# Redesigning a nanobody against a bacterial HMA domain

The most distinctive feature of this site is a lone phenylalanine, the only aromatic side chain on a surface otherwise made of small aliphatic residues, glycines and a few polar groups. The target is an HMA domain-containing protein from bacteria; such domains typically bind metal ions through a pair of cysteines. The binder is a nanobody, numbered here sequentially along the chain. All structures and binding outcomes in this document are computed by prediction models, not measured.

Target sequence: MNEIVLSVTGMTCGGCVNSVTKVLTALPGVKTADVTLTPGQARVTYDPARVARAAMVQAIVNAGFGVTD

Starting nanobody sequence: QVQLVESGGGLVQAGDSLRLSCAASGRTSSYYNMGWFRQALGKEREFVAVINWFGDRTYYTDSVKGRFTISRDNAKNTVYLQMNSLKPEDTAVYYCARPIFNFFTKRLYPEGETYWGQGTQVTVSS

Predicted structure:
């Protein structure tokens, strides 16, 4: 299992945190997603054979938020 | 800071086409969605269209579906709105923005810092 921290922009409330958590944990290969508002981050534990950073970014963006490098 | 500058508006006849452009400037190294809003005289600003960063998901307000197409060119940091079969009801000032829009639930979040420029006027005569 690997861990990655993604910087997430546009989250303004607890509902936004829940939305990001939901879309990340729905990805096959994601074990956990710990999402915070301050700082705007998603800490993801995942299986690198099943899911990559690109899929996580795609899920966050399609949930309405931004990701910074 | 990011600045959004809209262009391409004008006066046209019903049935004509226009293509709006939205150029983003300033330093950004991120993935974000872009959208178009419009505001007719005496009305509240309304959502028109949104596109995700990747260009593979879009969403339109019902009144423009089939007539308007949103697209983006990330190399040019530019978003476009192709407006076909224009109607007098499309007359408005058009603004681009970075909306918080969930493509899974089709929900537009009311919060968020959006940069609004002066907009570009589109006038469609009957």
């Amino acid at each position: 299992m690997n861990e990655i921290v993604l910087s997430v922009t546009g989250m303004t409330c607890g509902g936004c945190v829940n939305s990001v958590t939901k879309v990340l944990t729905a990805l096959p290969g994601v074990k956990t997603a710990d999402v915070t508002l301050t700082p705007g981050q998603a800490r993801v534990t995942y299986d690198p054979a099943r899911v990559a950073r690109a899929a996580m970014v795609q899920a966050i963006v399609n949930a309405g938020f931004g990701v910074t490098d | 800071q990011v600045q959004l500058v809209e262009s391409g508006g004008g006066l046209v006849q019903a049935g004509d086409s226009l293509r709006l452009s939205c150029a983003a400037s300033g330093r950004t190294s991120s993935y974000y969605n872009m959208g178009w809003f419009r505001q007719a005289l005496g009305k509240e600003r309304e959502f028109v269209a949104v596109i995700n960063w990747f260009g593979d998901r879009t969403y339109y307000t019902d009144s423009v579906k089939g007539r308007f197409t949103i697209s983006r060119d990330n190399a040019k940091n530019t978003v476009y709105l192709q407006m076909n079969s224009l109607k007098p009801e499309d007359t408005a000032v058009y603004y681009c923005a970075r909306p918080i829009f969930n493509f899974f639930t089709k929900r537009l979040y009311p919060e968020g810092e959006t940069y609004w420029g002066q907009g570009t006027q589109v006038t469609v005569s009957s």

The phenylalanine is Phe65 of the target, in a loop beside Gly64. Next to it runs a helix carrying Val57, Gln58, Val61 and Asn62, and beyond it a strand with Val67 and Thr68. In the starting model, the binder's CDR1 lies along the strand, CDR2 covers the helix, and CDR3 reaches Asn62, Ala63 and Phe65. Each step below changes the working design, meaning the best design so far.

## 1. Serine at 31, tyrosine at 101

Serine in place of Tyr31 (CDR1) and tyrosine in place of Phe101 (CDR3), within the binding region of the binder, are predicted to strongly disfavor binding to the target. In the working design, Tyr31 rests against target Val57 and Val67 and shares a backbone-to-backbone hydrogen bond with Val67, while Phe101 only grazes the Asn62 to Gly64 stretch. The variant has no reliable modelled placement, so its new contacts cannot be read. Losing the large ring at 31 probably hurts, but the pair is not separated here. The working design stays as it was.

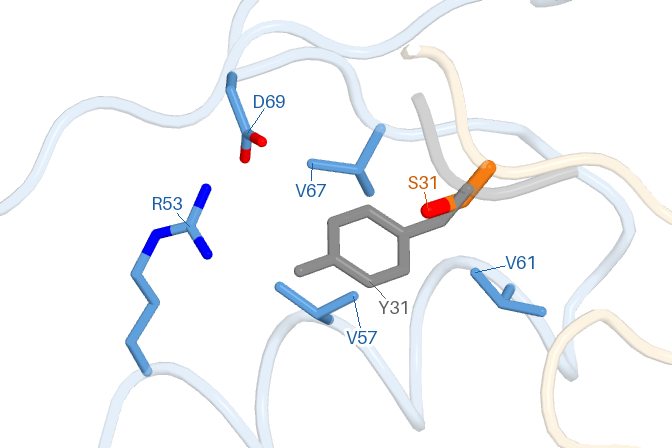
Serine in place of binder Tyr31, with the old side chain gray, the new one orange and target residues Arg53, Val57, Val61, Val67 and Asp69 blue; the variant is laid onto the earlier design's pose. Throughout, dashed lines are the polar contacts of just the one model drawn; a bond that most other predictions lack is treated as absent in the text.

## 2. Valine at 100

Predicted outcome of valine in place of Ile100 (CDR3): it stabilizes the complex with the target, by a plain margin. Isoleucine touches only target Phe65. Valine keeps that contact and adds Gly10 and Gly64. Both side chains are greasy and branched, so the likely benefit is that the smaller one fits better beside two glycines. Valine at 100 is carried forward.

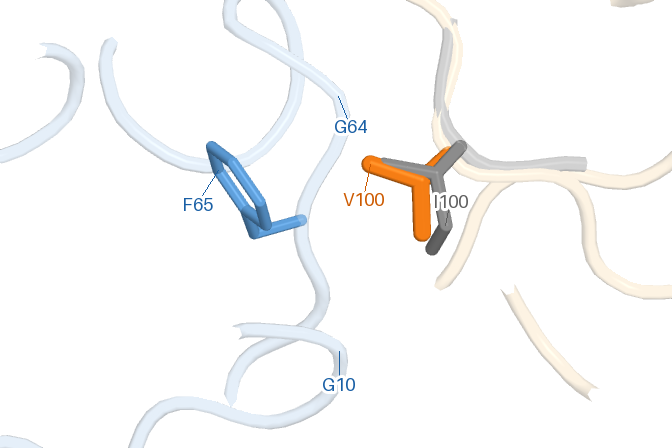
Valine in place of binder Ile100, near target residues Gly10, Gly64 and Phe65.

## 3. Tyrosine at 54, tryptophan at 57

The sequence containing tyrosine in place of Phe54 and tryptophan in place of Arg57, both in CDR2, is predicted to bind the target more tightly, again by a plain margin. Phe54 lies against target Gln58 and Val61; Tyr54 keeps both contacts and adds a side-chain hydrogen bond to the backbone of Gln58. Residue 57 covers target Asn62 before and after. A contact between binder Ser30 and target Thr68 disappears, evidently at no net cost. The added polar group at 54 may help, but the two changes are not tested apart. Both enter the working design.

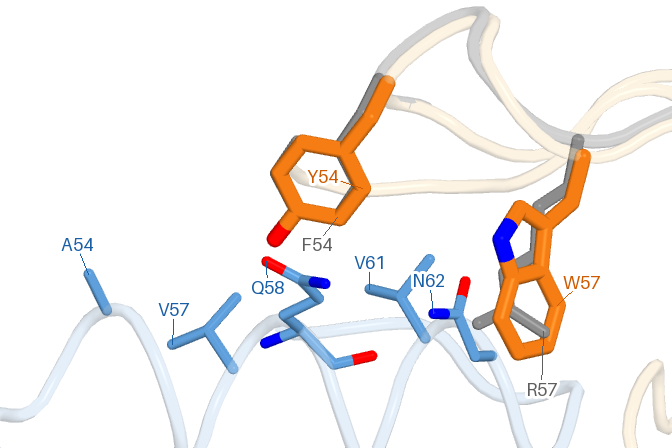
Tyrosine in place of binder Phe54 and tryptophan in place of Arg57, near target residues Ala54, Val57, Gln58, Val61 and Asn62.

## 4. Glutamine at 113

Glutamine in place of Glu113, within the binding region of the binder near the end of CDR3, is predicted to have a neutral influence on binding to the target. Neither side chain has a lasting contact with the target, so removing this negative charge probably matters little. Ser30 regains its contact with target Thr68, yet the prediction does not improve. The working design keeps Glu113.

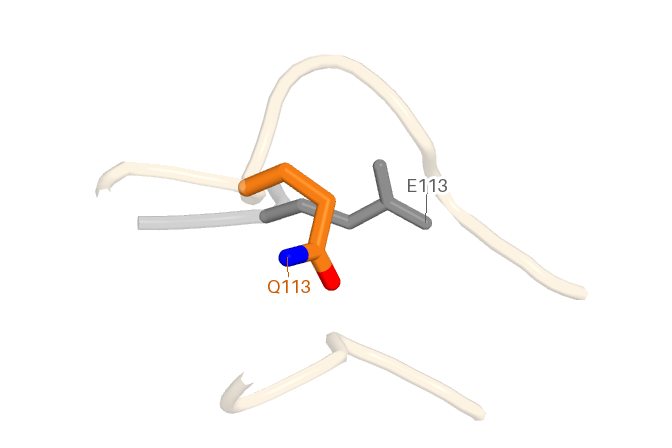
Glutamine in place of binder Glu113, with no target residue close enough to be drawn.

## 5. Aspartate at 102

Predicted outcome of aspartate in place of Asn102 (CDR3): it destabilizes the complex with the target by a large margin. The asparagine side chain hydrogen-bonds to the backbone of target Ala63 and also rests on that residue. Aspartate, nearly the same size, keeps the second contact but loses the hydrogen bond. The likely reason is that a charged carboxylate cannot stand in for the neutral amide. A new touch between binder Tyr109 and target Cys16 does not compensate. Asn102 stays in the working design.

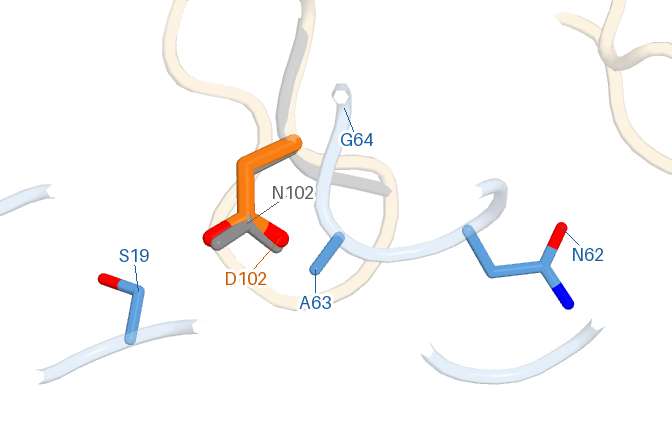
Aspartate in place of binder Asn102, near target residues Ser19, Asn62, Ala63 and Gly64.

## 6. Asparagine at 110

The sequence containing asparagine in place of Pro110 (CDR3) is predicted to bind the target with about unchanged tightness. Neither residue has a steady contact with the target, which probably explains why exchanging a rigid proline for a polar side chain makes so little difference. The working design keeps Pro110.

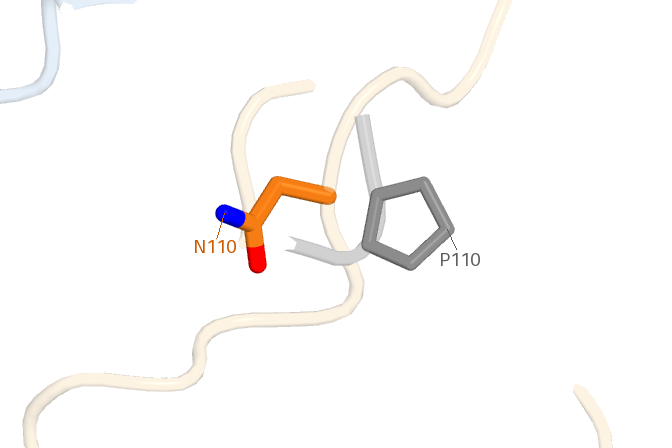
Asparagine in place of binder Pro110, with no target residue close enough to be drawn.

## 7. Glycine at 30, methionine at 102

Glycine in place of Ser30 (CDR1) and methionine in place of Asn102 (CDR3), within the binding region of the binder, are predicted to strongly disfavor binding to the target. Ser30 has only a light touch on target Val67 and Thr68, whereas Asn102 hydrogen-bonds to the backbone of Ala63. The model gives no trustworthy position for either new residue. Methionine has no amide to replace the lost hydrogen bond, a probable contributor, though glycine's share is unknown. Neither change is kept.

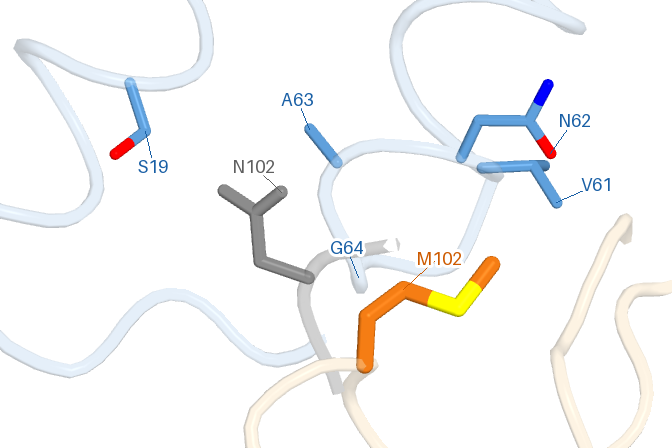
Methionine in place of binder Asn102, near target residues Ser19, Val61, Asn62, Ala63 and Gly64; the variant is laid onto the earlier design's pose.

## 8. Glycine at 29, arginine at 57

Predicted outcome of glycine in place of Ser29 (CDR1) with arginine in place of Trp57 (CDR2): it destabilizes the complex with the target by a large margin. Ser29 touches target Asp69 and Trp57 covers Asn62; neither replacement is placed dependably. Arginine at 57 is the starting residue, which was modelled against Asn62 alongside Phe54. Its return alone may therefore not account for so large a loss, but the two changes remain unseparated. The working design keeps Ser29 and Trp57.

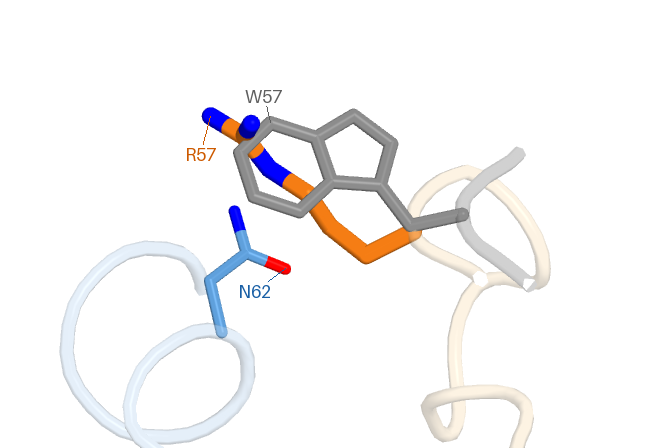
Arginine in place of binder Trp57, near target residue Asn62.

## 9. Phenylalanine at 53

The sequence containing phenylalanine in place of Trp53 (CDR2) is predicted to bind the target with about unchanged tightness. Both aromatic rings make only marginal contact with target Val61, so the smaller ring probably gives up little. Tyr109 gains a contact with target Cys16, without visible benefit. Trp53 remains in the working design.

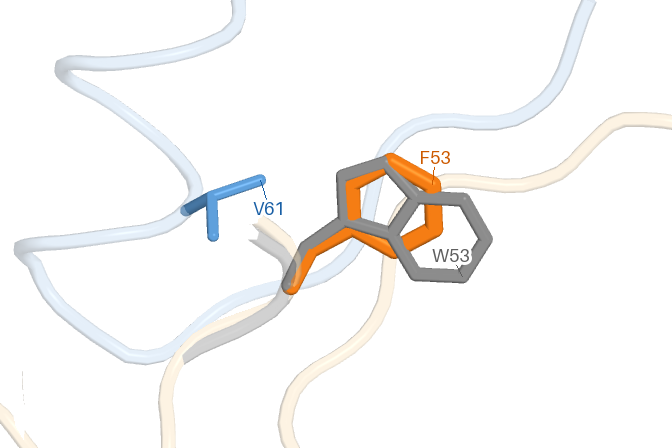
Phenylalanine in place of binder Trp53, near target residue Val61.

## 10. Threonine at 52, phenylalanine at 54

Threonine in place of Asn52 and phenylalanine in place of Tyr54, within the CDR2 binding region of the binder, are predicted to strongly disfavor binding to the target. Asn52 hydrogen-bonds to target Asn62, and Tyr54 hydrogen-bonds to the backbone of Gln58 while covering Gln58 and Val61. No dependable pose shows what replaces these contacts. Phenylalanine at 54 was modelled well in the starting design, so loss of the amide at 52 is a suspect, not a proven cause. Asn52 and Tyr54 stay.

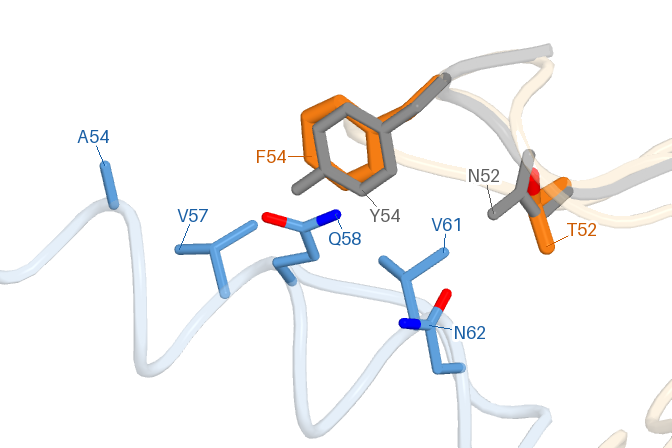
Threonine in place of binder Asn52 and phenylalanine in place of Tyr54, near target residues Ala54, Val57, Gln58, Val61 and Asn62.

## 11. Leucine at 54, arginine at 104

Predicted outcome of leucine in place of Tyr54 (CDR2) with arginine in place of Phe104 (CDR3): it destabilizes the complex with the target by a large margin. Phe104 lies against target Val23, Asn62 and Ala63, and the variant's own contacts are too uncertain to read. Putting a positive charge where a ring met small, largely greasy residues is a plausible problem, but leucine at 54 also removes a hydrogen-bonding group. The working design is unchanged.

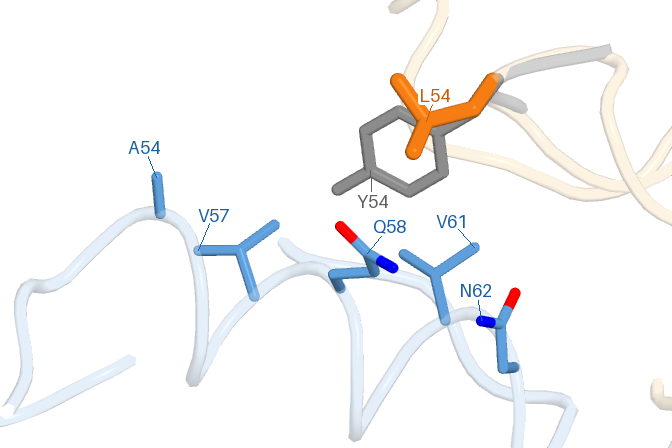
Leucine in place of binder Tyr54, near target residues Ala54, Val57, Gln58, Val61 and Asn62; the variant is laid onto the earlier design's pose.

## 12. Leucine at 109, asparagine at 110

The sequence containing leucine in place of Tyr109 and asparagine in place of Pro110, both in CDR3, is predicted to bind the target more tightly, by a plain margin. Tyr109 only brushes target Ser19, and neither new residue holds a steady contact. Elsewhere, Ser30 regains Thr68 and Val100 touches Gly64 again, while Ser29 loses Asp69. These shifts do not clearly explain the gain. Asparagine at 110 was neutral alone, which points to leucine or to the combination. Both changes are carried forward.

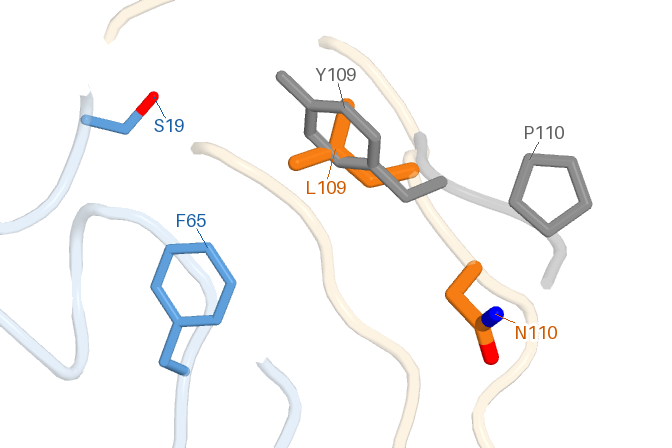
Leucine in place of binder Tyr109 and asparagine in place of Pro110, near target residues Ser19 and Phe65.

## 13. Tyrosine at 33, leucine at 104

Tyrosine in place of Asn33 (CDR1) and leucine in place of Phe104 (CDR3), within the binding region of the binder, are predicted to strongly disfavor binding to the target. Asn33 hydrogen-bonds to the backbone of target Val61, and Phe104 covers Val23, Asn62 and Ala63. The variant cannot be placed with confidence. Tyrosine is much bulkier than asparagine and leucine lacks a ring; either could be at fault. Asn33 and Phe104 stay in the working design.

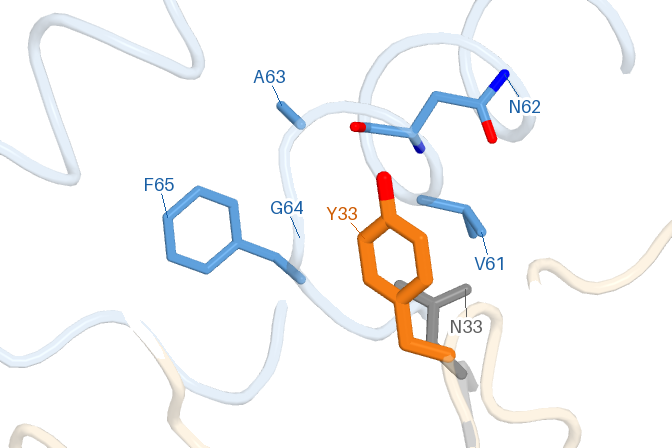
Tyrosine in place of binder Asn33, near target residues Val61, Asn62, Ala63, Gly64 and Phe65; the variant is laid onto the earlier design's pose.

## 14. Threonine at 54, leucine at 104

Predicted outcome of threonine in place of Tyr54 (CDR2) with leucine in place of Phe104 (CDR3): it destabilizes the complex with the target by a large margin. Two aromatic rings vanish together, one from Gln58 and Val61, the other from Val23, Asn62 and Ala63. With no reliable new pose, the loss of aromatic surface is the likely reason, but its division between the positions is unknown. The working design keeps both rings.

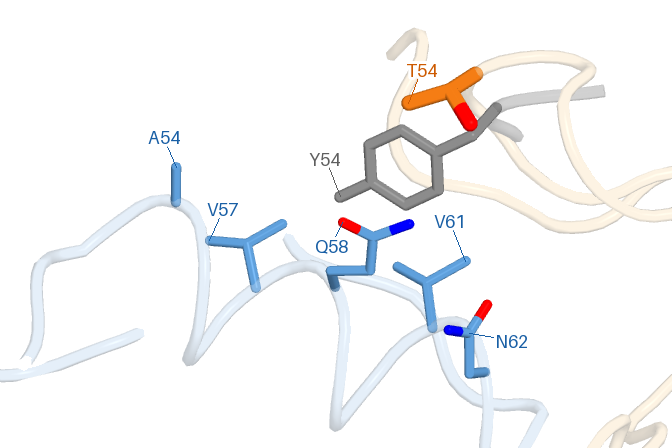
Threonine in place of binder Tyr54, near target residues Ala54, Val57, Gln58, Val61 and Asn62.

## 15. Leucine at 31

The sequence containing leucine in place of Tyr31 (CDR1) is predicted to bind the target much more loosely. Leucine keeps the backbone-to-backbone hydrogen bond with target Val67 but loses the side-chain contacts with Val57 and Val67. Contacts made by Ser30, Tyr54 and Asn102 weaken as well. As this is a single change, it suggests that the aromatic ring itself matters, not just a greasy side chain. Tyr31 stays.

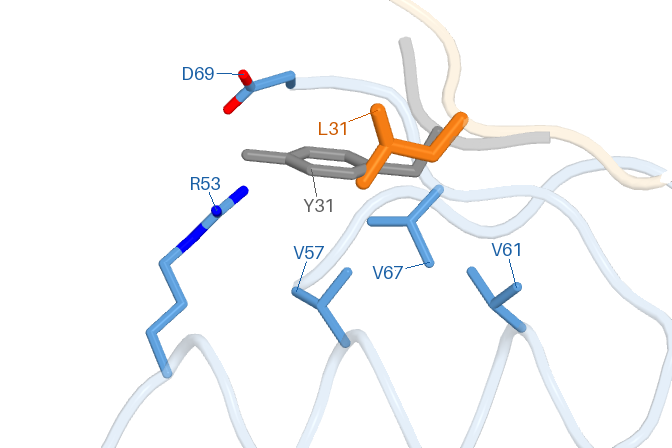
Leucine in place of binder Tyr31, near target residues Arg53, Val57, Val61, Val67 and Asp69.

## 16. Phenylalanine at 30, isoleucine at 109

Phenylalanine in place of Ser30 (CDR1) and isoleucine in place of Leu109 (CDR3), within the binding region of the binder, are predicted to disfavor binding to the target, by a plain margin. Residue 30 still touches target Thr68, and residue 109 has no steady contact either way. What disappears is the hydrogen bond from Asn102 to the backbone of Ala63, a likely part of the loss. Which change disturbs it is unclear, and the working design keeps Ser30 and Leu109.

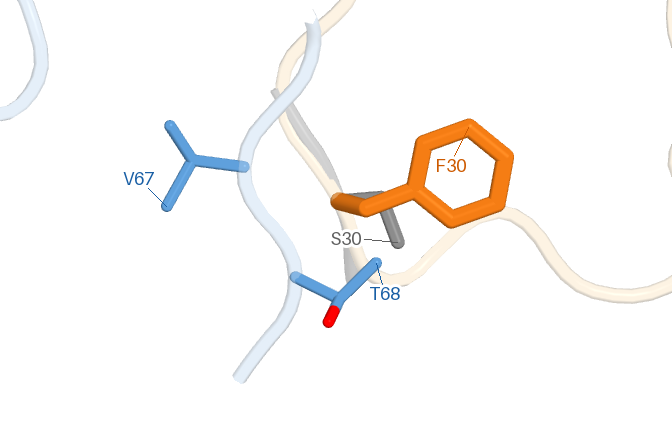
Phenylalanine in place of binder Ser30, near target residues Val67 and Thr68.

## 17. Arginine at 102, isoleucine at 109

Predicted outcome of arginine in place of Asn102 with isoleucine in place of Leu109, both in CDR3: it destabilizes the complex with the target by a large margin. Asn102 again gives up its hydrogen bond to the backbone of target Ala63 and its contact with that residue, and the variant has no dependable pose. Arginine is longer and charged, so it probably cannot replace the compact amide; isoleucine's part is unresolved. Neither change is adopted.

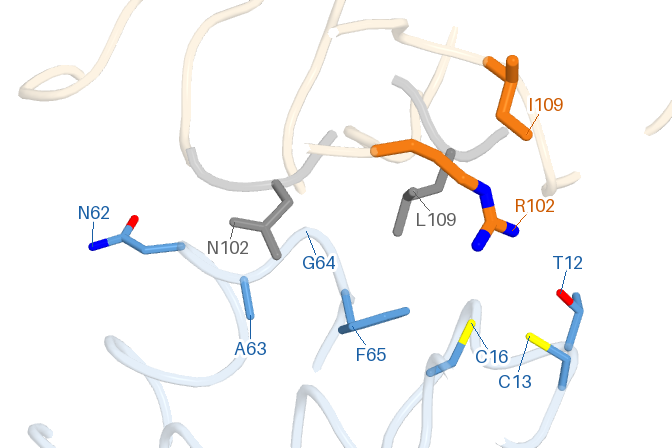
Arginine in place of binder Asn102 and isoleucine in place of Leu109, near target residues Thr12, Cys13, Cys16, Asn62, Ala63, Gly64 and Phe65; the variant is laid onto the earlier design's pose.

## The final design

The best design is the one reached at step 12. It differs from the start by Tyr54, Trp57, Val100, Leu109 and Asn110, and it is predicted to bind far better than the start, with a confident modelled interface.

Final nanobody sequence: QVQLVESGGGLVQAGDSLRLSCAASGRTSSYYNMGWFRQALGKEREFVAVINWYGDWTYYTDSVKGRFTISRDNAKNTVYLQMNSLKPEDTAVYYCARPVFNFFTKRLLNEGETYWGQGTQVTVSS

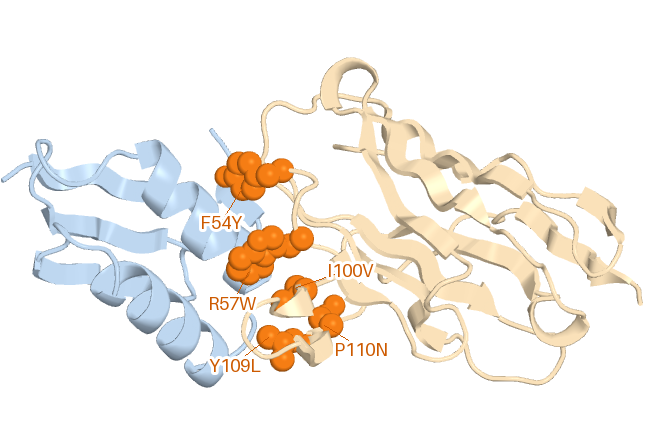
The whole final complex, target pale blue and binder pale orange, with the side chains that differ from the start as orange spheres.

## What this target wants from a binder

The predictions favor a compact, neutral amide at position 102, where asparagine reaches the backbone of target Ala63. Aspartate fails there alone, and methionine and arginine fail in company. They also favor tyrosine at 31 against Val57 and Val67, since leucine alone is much worse.

Beside Phe65 and its neighboring glycines, a small branched aliphatic side chain at 100 suits best, with valine ahead of isoleucine. Over the helix, tyrosine at 54 and tryptophan at 57 are favored as a pair; their separate shares are unknown. Phe103, never varied, lies on Asn62 and shares a backbone-to-backbone hydrogen bond with it.

Other lessons are less certain because changes came together. Keeping an aromatic ring at 104 and asparagines at 33 and 52 looks prudent, as every variant altering them is much worse. Serine is the safer choice at 29 and 30. Leucine at 109 is favored alongside asparagine at 110, for reasons the contacts do not show.

Positions 53 and 113 tolerate the single changes tried, as does 110, so they offer room for adjustment. What to avoid, on these predictions, is charge at 102, loss of the ring at 31, and exchanging several contact residues at once.